Substitutions in a nanobody designed against a bacterial HEPN protein

The target was a bacterial HEPN protein, with this sequence: MKEKLYMLNKGLIKFKEWQEKAEEDMQSGHILIKHGGAPASIAFHAQQVAEKYLKGFIVFHGKSFEKTHHLDELINECKKVDNSFEDFADEIAMLDDYYIEARYPVDIKEDISLEEATEALEKSTKIRDFVLSKIENS

The starting nanobody, numbered sequentially along its chain, was: QVQLVESGGGLVQPGGRLRLSCAASGFTSRPVIMQWYRQSPGTERELVAAISIRDGITDYGDSVKGRFTISRDNAKTTVYLEMNSLKPEDTATYYCSALTIGGDYWGRGTQVTVSS

Structure prediction before any mutation:
Amino acid sequence: MKEKLYMLNKGLIKFKEWQEKAEEDMQSGHILIKHGGAPASIAFHAQQVAEKYLKGFIVFHGKSFEKTHHLDELINECKKVDNSFEDFADEIAMLDDYYIEARYPVDIKEDISLEEATEALEKSTKIRDFVLSKIENS
Amino acid sequence: QVQLVESGGGLVQPGGRLRLSCAASGFTSRPVIMQWYRQSPGTERELVAAISIRDGITDYGDSVKGRFTISRDNAKTTVYLEMNSLKPEDTATYYCSALTIGGDYWGRGTQVTVSS
Repeated sequence: MKEKLYMLNKGLIKFKEWQEKAEEDMQSGHILIKHGGAPASIAFHAQQVAEKYLKGFIVFHGKSFEKTHHLDELINECKKVDNSFEDFADEIAMLDDYYIEARYPVDIKEDISLEEATEALEKSTKIRDFVLSKIENS
Repeated sequence: QVQLVESGGGLVQPGGRLRLSCAASGFTSRPVIMQWYRQSPGTERELVAAISIRDGITDYGDSVKGRFTISRDNAKTTVYLEMNSLKPEDTATYYCSALTIGGDYWGRGTQVTVSS
């Protein structure tokens, strides 16, 4: 099935598009940490890193996803391809709360410490590294 | 940093055989697909062979099917091109290419010349 090699190449191209955007969020998170940025903003970028890497994994495997920012929905799609994503339940639970759709001030999680925001970025990095490892070993 | 080093090229008579090697080093992310391309002066590069590193799925250019075989040694990150029944039209610079999540890379090439 020569189609499989074509689809692998196409999937890699699509993954790199999501990876590029995720790395912009990773960089933003680190810059904010370095310059004393708002912890909620750092945690939002951490959530965005995880969201975009999970979306990248899904499209790498030729799958689609519903439009969502909810990490639990995205990881459920990833688990259909590779059940070992179940190992990230704790990381997903933490990060899923940090998506900001701030139409109103009350929608913003205001009590995030810098320590929590830094941990969020570390946990999103674990998800990134896991996704990268899976694609390398595909 | 990242290197792809081709070897095994040379001068061979028509009907002969050669084995090209591509040694990959310095990668932070394992290649997903590795490929051989070739180019003669005045032409565009053409795909000769490709292999998916994990599953070993291969594909070949029409002009080399049945004569060339791509293979891999994942333990050493080396990819090979076995070239049999060589023809003068196979004369070209052969390039190794690696498609990775961190970027796409090219070697400097190795010359294969098929002539009497």

All structures and binding outcomes described here are predictions, with no experimental measurement behind them.

The first trial, D59E in CDR2, was predicted to weaken binding. The nanobody's Asp59 lay against Lys2, in a loop of the target, and Glu59 did the same. With both charge and partner preserved, the contacts did not explain the loss, and the starting design remained the parent sequence.

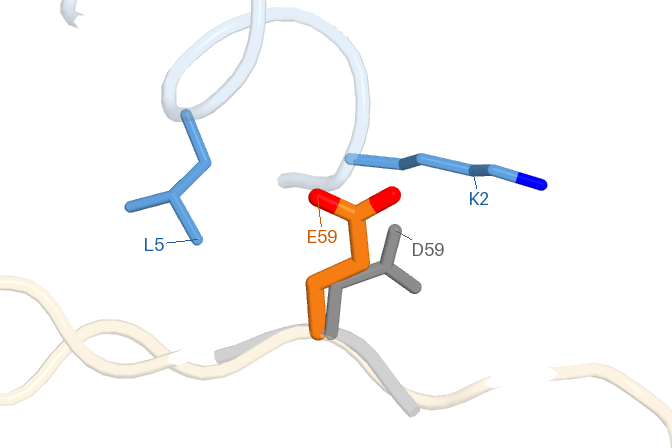
D59E beside target Lys2 and Leu5, with the old side chain in gray, the new one in orange and target residues in blue. Only one of the repeated predictions is pictured each time, with dashes for its possible hydrogen bonds; some don't hold up in repeat predictions, and the text doesn't count them.

D59Y, in the second trial, was predicted to impair binding severely. Whereas Asp59 had rested on target Lys2, the tyrosine variant could not be placed on the target with confidence. Together with the glutamate result, this suggested that a short side chain suited the position. The substitution was dropped.

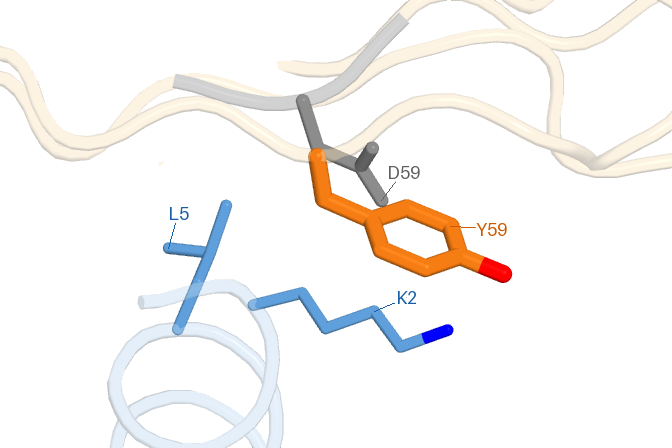
D59Y near target Lys2 and Leu5.

The third trial combined I57V in CDR2 with I101T in CDR3, and predicted binding was improved. Val57 kept the contact that Ile57 had made with target Lys4. Ile101 had packed against Phe15, Leu132 and Ile135 on the target's helices. Thr101 retained Phe15 and Leu132, gained a hydrogen bond to Glu136, and formed another to Gln19 through its own backbone. Threonine is branched like isoleucine but carries a hydroxyl, which may suit a hydrophobic patch with a polar rim. Neither substitution could be credited alone, and both entered the parent sequence.

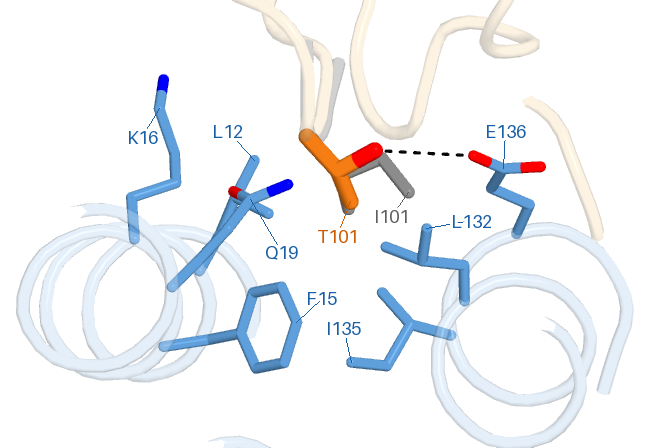
I101T among target Leu12, Phe15, Lys16, Gln19, Leu132, Ile135 and Glu136.

V32Y in CDR1 and I51P in CDR2, paired in the fourth trial, underperformed by a wide margin in silico. Val32 had packed against target Leu8 and Leu12, while Ile51 only grazed Leu5, and the variant had no reliable binding pose. Tyrosine may have been too large for the space beside the leucines, or proline may have distorted the strand leading into CDR2. Neither was kept.

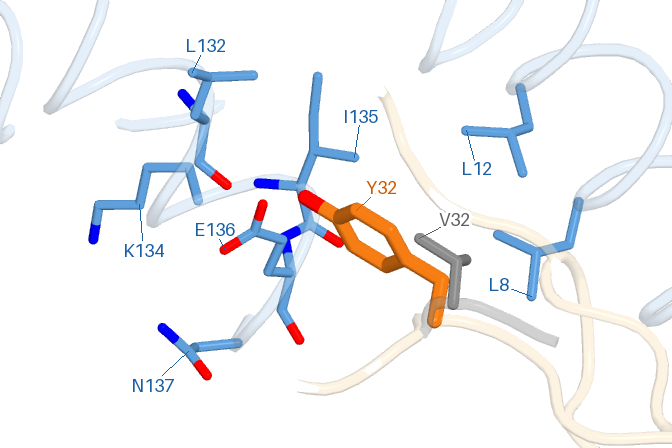
V32Y, overlaid on the earlier design's pose, near target Leu8, Leu12, Leu132 and Lys134 to Asn137.

In the fifth trial, R30L in CDR1 with D59R reduced predicted binding. Arg30 had donated a hydrogen bond to target Asn137, whereas Leu30, which has no polar side-chain group, made no persistent contact. Arg59 lay against target Leu5 instead of Lys2, and the nanobody's Ser29 gained packing and a hydrogen bond with target Glu136. These gains apparently did not offset the lost hydrogen bond, the longer and positively charged side chain at 59, or both. The parent sequence was retained.

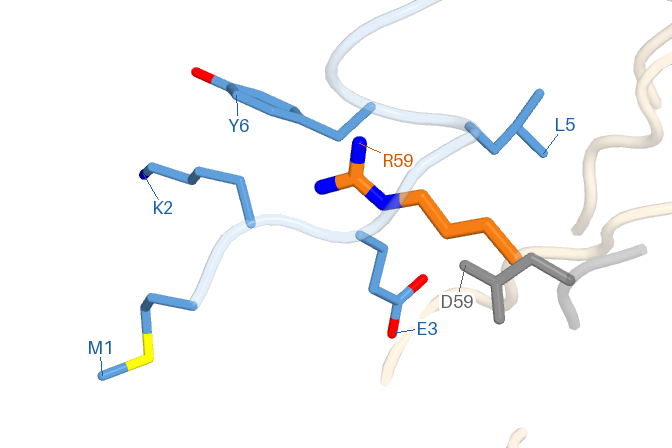
D59R near target Met1, Lys2, Glu3, Leu5 and Tyr6.

The sixth trial introduced S29R in CDR1 and D55Y in CDR2, which were predicted to weaken binding sharply. In the parent sequence, Ser29 only brushed target Glu136, while Asp55 formed a salt bridge with target Lys4. No dependable complex emerged for the variant. Tyrosine cannot supply the negative charge for that salt bridge, a plausible cause, although the bulk of Arg29 may also have contributed. Both were discarded.

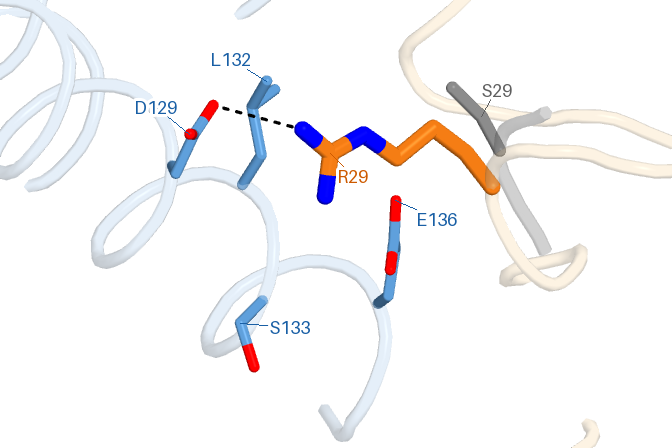
S29R near target Asp129, Leu132, Ser133 and Glu136.

R54F in CDR2, the seventh trial, outperformed the parent sequence in silico. Arg54 had packed against target Asn137 and Ser138 and made hydrogen bonds to the backbone of Ile135 and Ser138. Phe54 gave up the hydrogen bonds but kept the packing. A flat, fairly rigid ring may cover this end of the target's helix at less cost than a flexible, charged side chain that must shed water. Phe54 was carried forward.

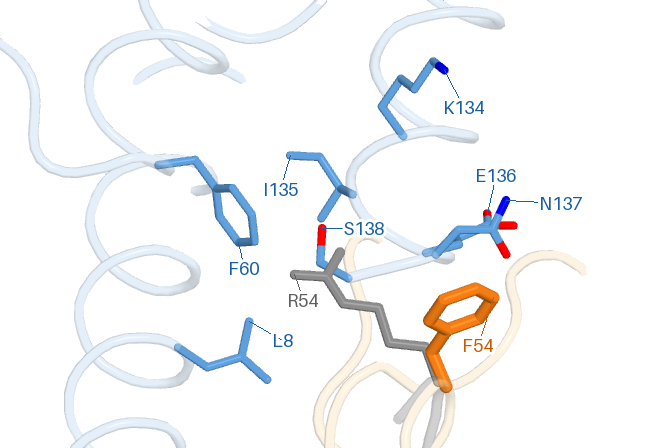
R54F near target Leu8, Phe60 and Lys134 to Ser138.

With I33E in CDR1 and T101N in the eighth trial, predicted binding was greatly reduced. Ile33 had packed against target Leu5, Leu8 and Asn9. Thr101, as modelled in the current parent sequence, touched Phe15, Leu132 and Ile135 and kept its backbone hydrogen bond to Gln19. The variant's position on the target was uncertain. Each substitution put a more polar group against hydrophobic surface, so either could have been responsible, and neither was adopted.

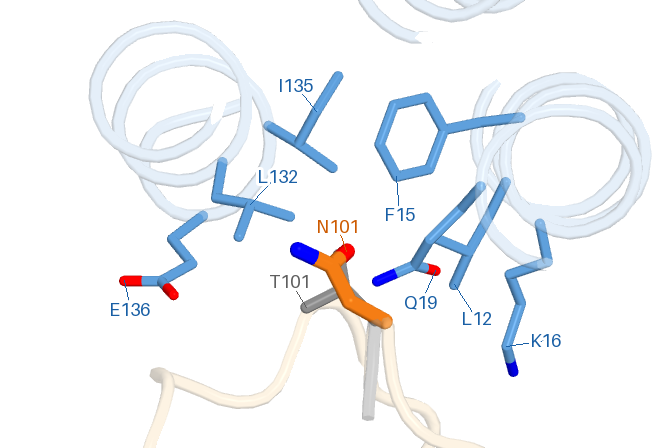
T101N, overlaid on the earlier design's pose, among target Leu12, Phe15, Lys16, Gln19, Leu132, Ile135 and Glu136.

The ninth trial, S29V with S52N in CDR2, was predicted to impair binding heavily. Ser29 had made only marginal contact with target Glu136, and Ser52 with Leu5 and Leu8, yet the variant yielded no trustworthy pose. Such light contacts did not account for the loss, though both replacements were larger than serine and space may have been limited. Both serines stayed.

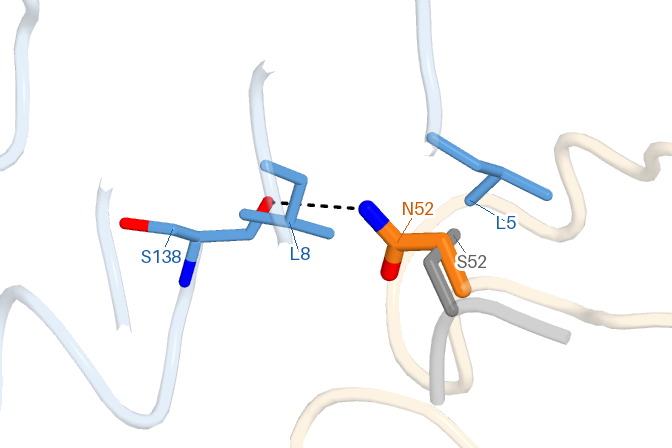
S52N near target Leu5, Leu8 and Ser138.

I33D, tested alone in the tenth trial, strongly underperformed in silico. The packing of Ile33 on target Leu5, Leu8 and Asn9 gave way to a complex that could not be modelled with confidence. Aspartate offers little nonpolar surface, and burying its charge against leucines would be costly. This single substitution indicated a need for hydrophobic character at position 33, and isoleucine was retained.

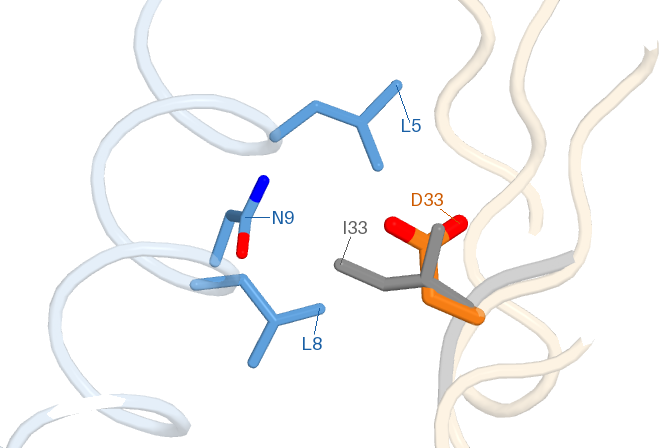
I33D, overlaid on the earlier design's pose, beside target Leu5, Leu8 and Asn9.

Predicted binding fell steeply in the eleventh trial, which joined R30E to T58E in CDR2. Arg30 had been hydrogen bonded to target Asn137, and Thr58 lightly touched Met1 and Leu5. The variant found no well-defined pose. Glutamate at 30 may have been repelled by target Glu136, and at 58 it would have brought a charge close to hydrophobic residues. The effects could not be separated, and the pair was rejected.

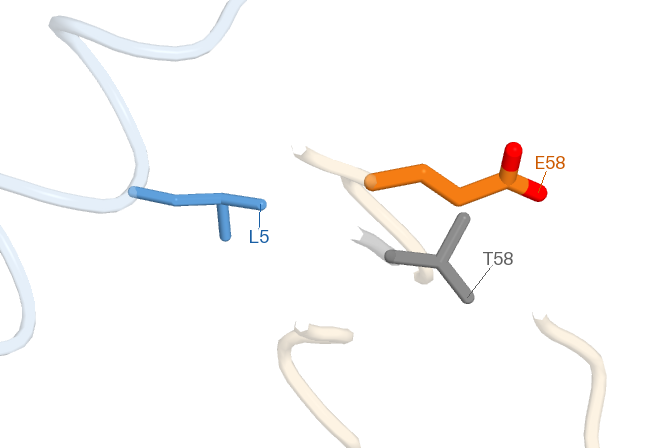
T58E near target Leu5.

The twelfth trial made two CDR3 substitutions, T100R and G103L, and was predicted to weaken binding substantially. Thr100 had formed a hydrogen bond to target Lys16 through its backbone, and Gly103 just reached the same lysine. The variant could not be positioned reliably. Arginine may have been unfavorable near the lysine's positive charge, or leucine may have disturbed a loop shape that depended on glycine. The parent sequence stood.

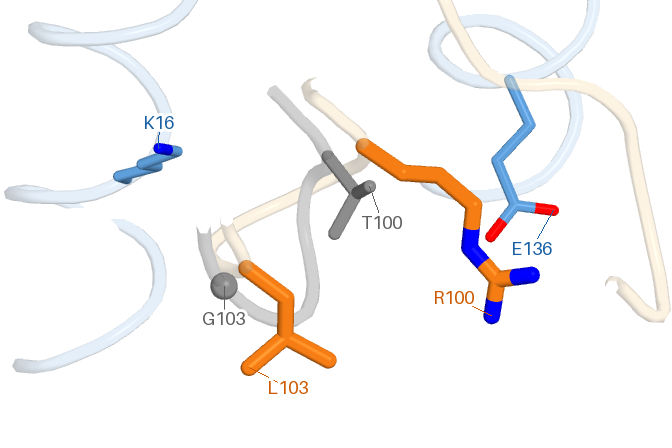
T100R and G103L near target Lys16 and Glu136.

R30H with I33E, in the thirteenth trial, also left predicted binding far below that of the parent sequence. Without a credible pose, neither the hydrogen bond from position 30 to target Asn137 nor the packing of position 33 on Leu5, Leu8 and Asn9 could be traced. Given the I33D result, the acidic residue at 33 was the likelier cause, but histidine was not tested alone. Both were set aside.

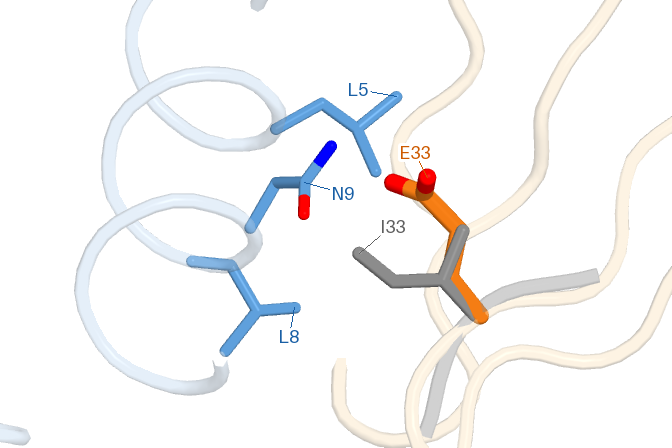
I33E, overlaid on the earlier design's pose, beside target Leu5, Leu8 and Asn9.

In the fourteenth trial, S52A and T58S were together predicted to strengthen binding. Ala52, like Ser52, only grazed target Leu5 and Leu8. Ser58 kept the light contact of Thr58 with Leu5 but no longer reached Met1. The contacts offered little explanation, although trimming these side chains, and removing a hydroxyl near the leucines, may have eased the fit. Both joined the parent sequence.

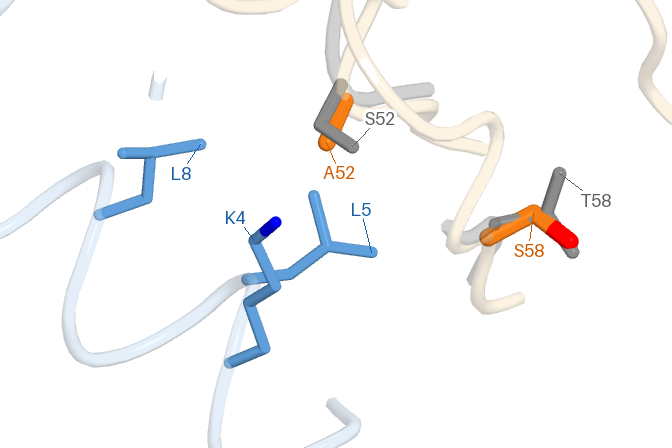
S52A and T58S near target Lys4, Leu5 and Leu8.

V32W, in the fifteenth trial, was predicted to impair binding severely. Val32 had sat against target Leu8 and Leu12, but the tryptophan variant gave no convincing complex. Since tryptophan is also hydrophobic, size was the probable problem, in keeping with the earlier variant containing Tyr32. Valine was kept.

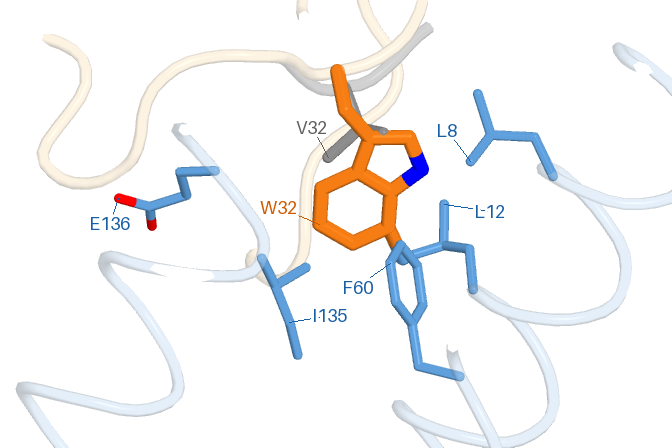
V32W near target Leu8, Leu12, Phe60, Ile135 and Glu136.

The best design overall came from the fourteenth trial and carried S52A, R54F, I57V, T58S and I101T. It far outperformed the starting nanobody in silico, and its interface was modelled with confidence. Its sequence was: QVQLVESGGGLVQPGGRLRLSCAASGFTSRPVIMQWYRQSPGTERELVAAIAIFDGVSDYGDSVKGRFTISRDNAKTTVYLEMNSLKPEDTATYYCSALTTGGDYWGRGTQVTVSS

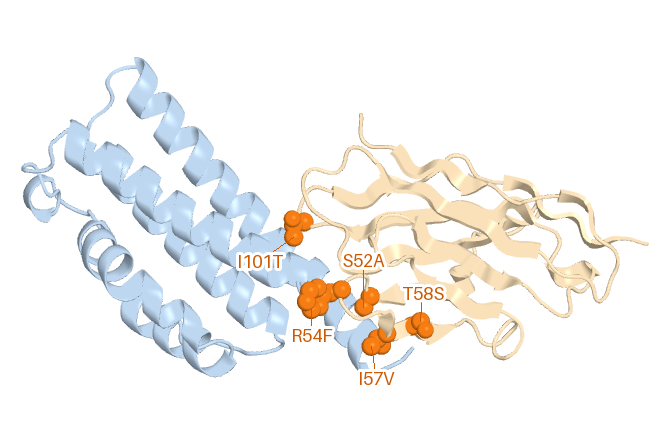
The whole final complex, with the target in pale blue, the nanobody in pale orange and the side chains that differ from the start as orange spheres.

For this target, the predictions favored compact hydrophobic side chains against the leucine-rich helix, with the nanobody's Val32 on Leu8 and Leu12, Ile33 on Leu8 and Asn9, and Val57 on Lys4 and Leu5. They also favored an aromatic Phe54 over target Asn137 and Ser138, and a small, branched Thr101 on Phe15, Leu132 and Ile135, with its backbone bonded to Gln19. Around these, the best design kept Arg30 hydrogen bonded to target Asn137, the Thr100 backbone bonded to Lys16, salt bridges from Asp55 to Lys4 and from Asp104 to Lys16, and a short Asp59 beside Lys2. Small residues appeared preferable at nanobody positions 52 and 58, although these were changed only in pairs. The clearest things to avoid, according to the predictions, were a bulky ring at 32, an acidic side chain at 33 and a larger residue at 59.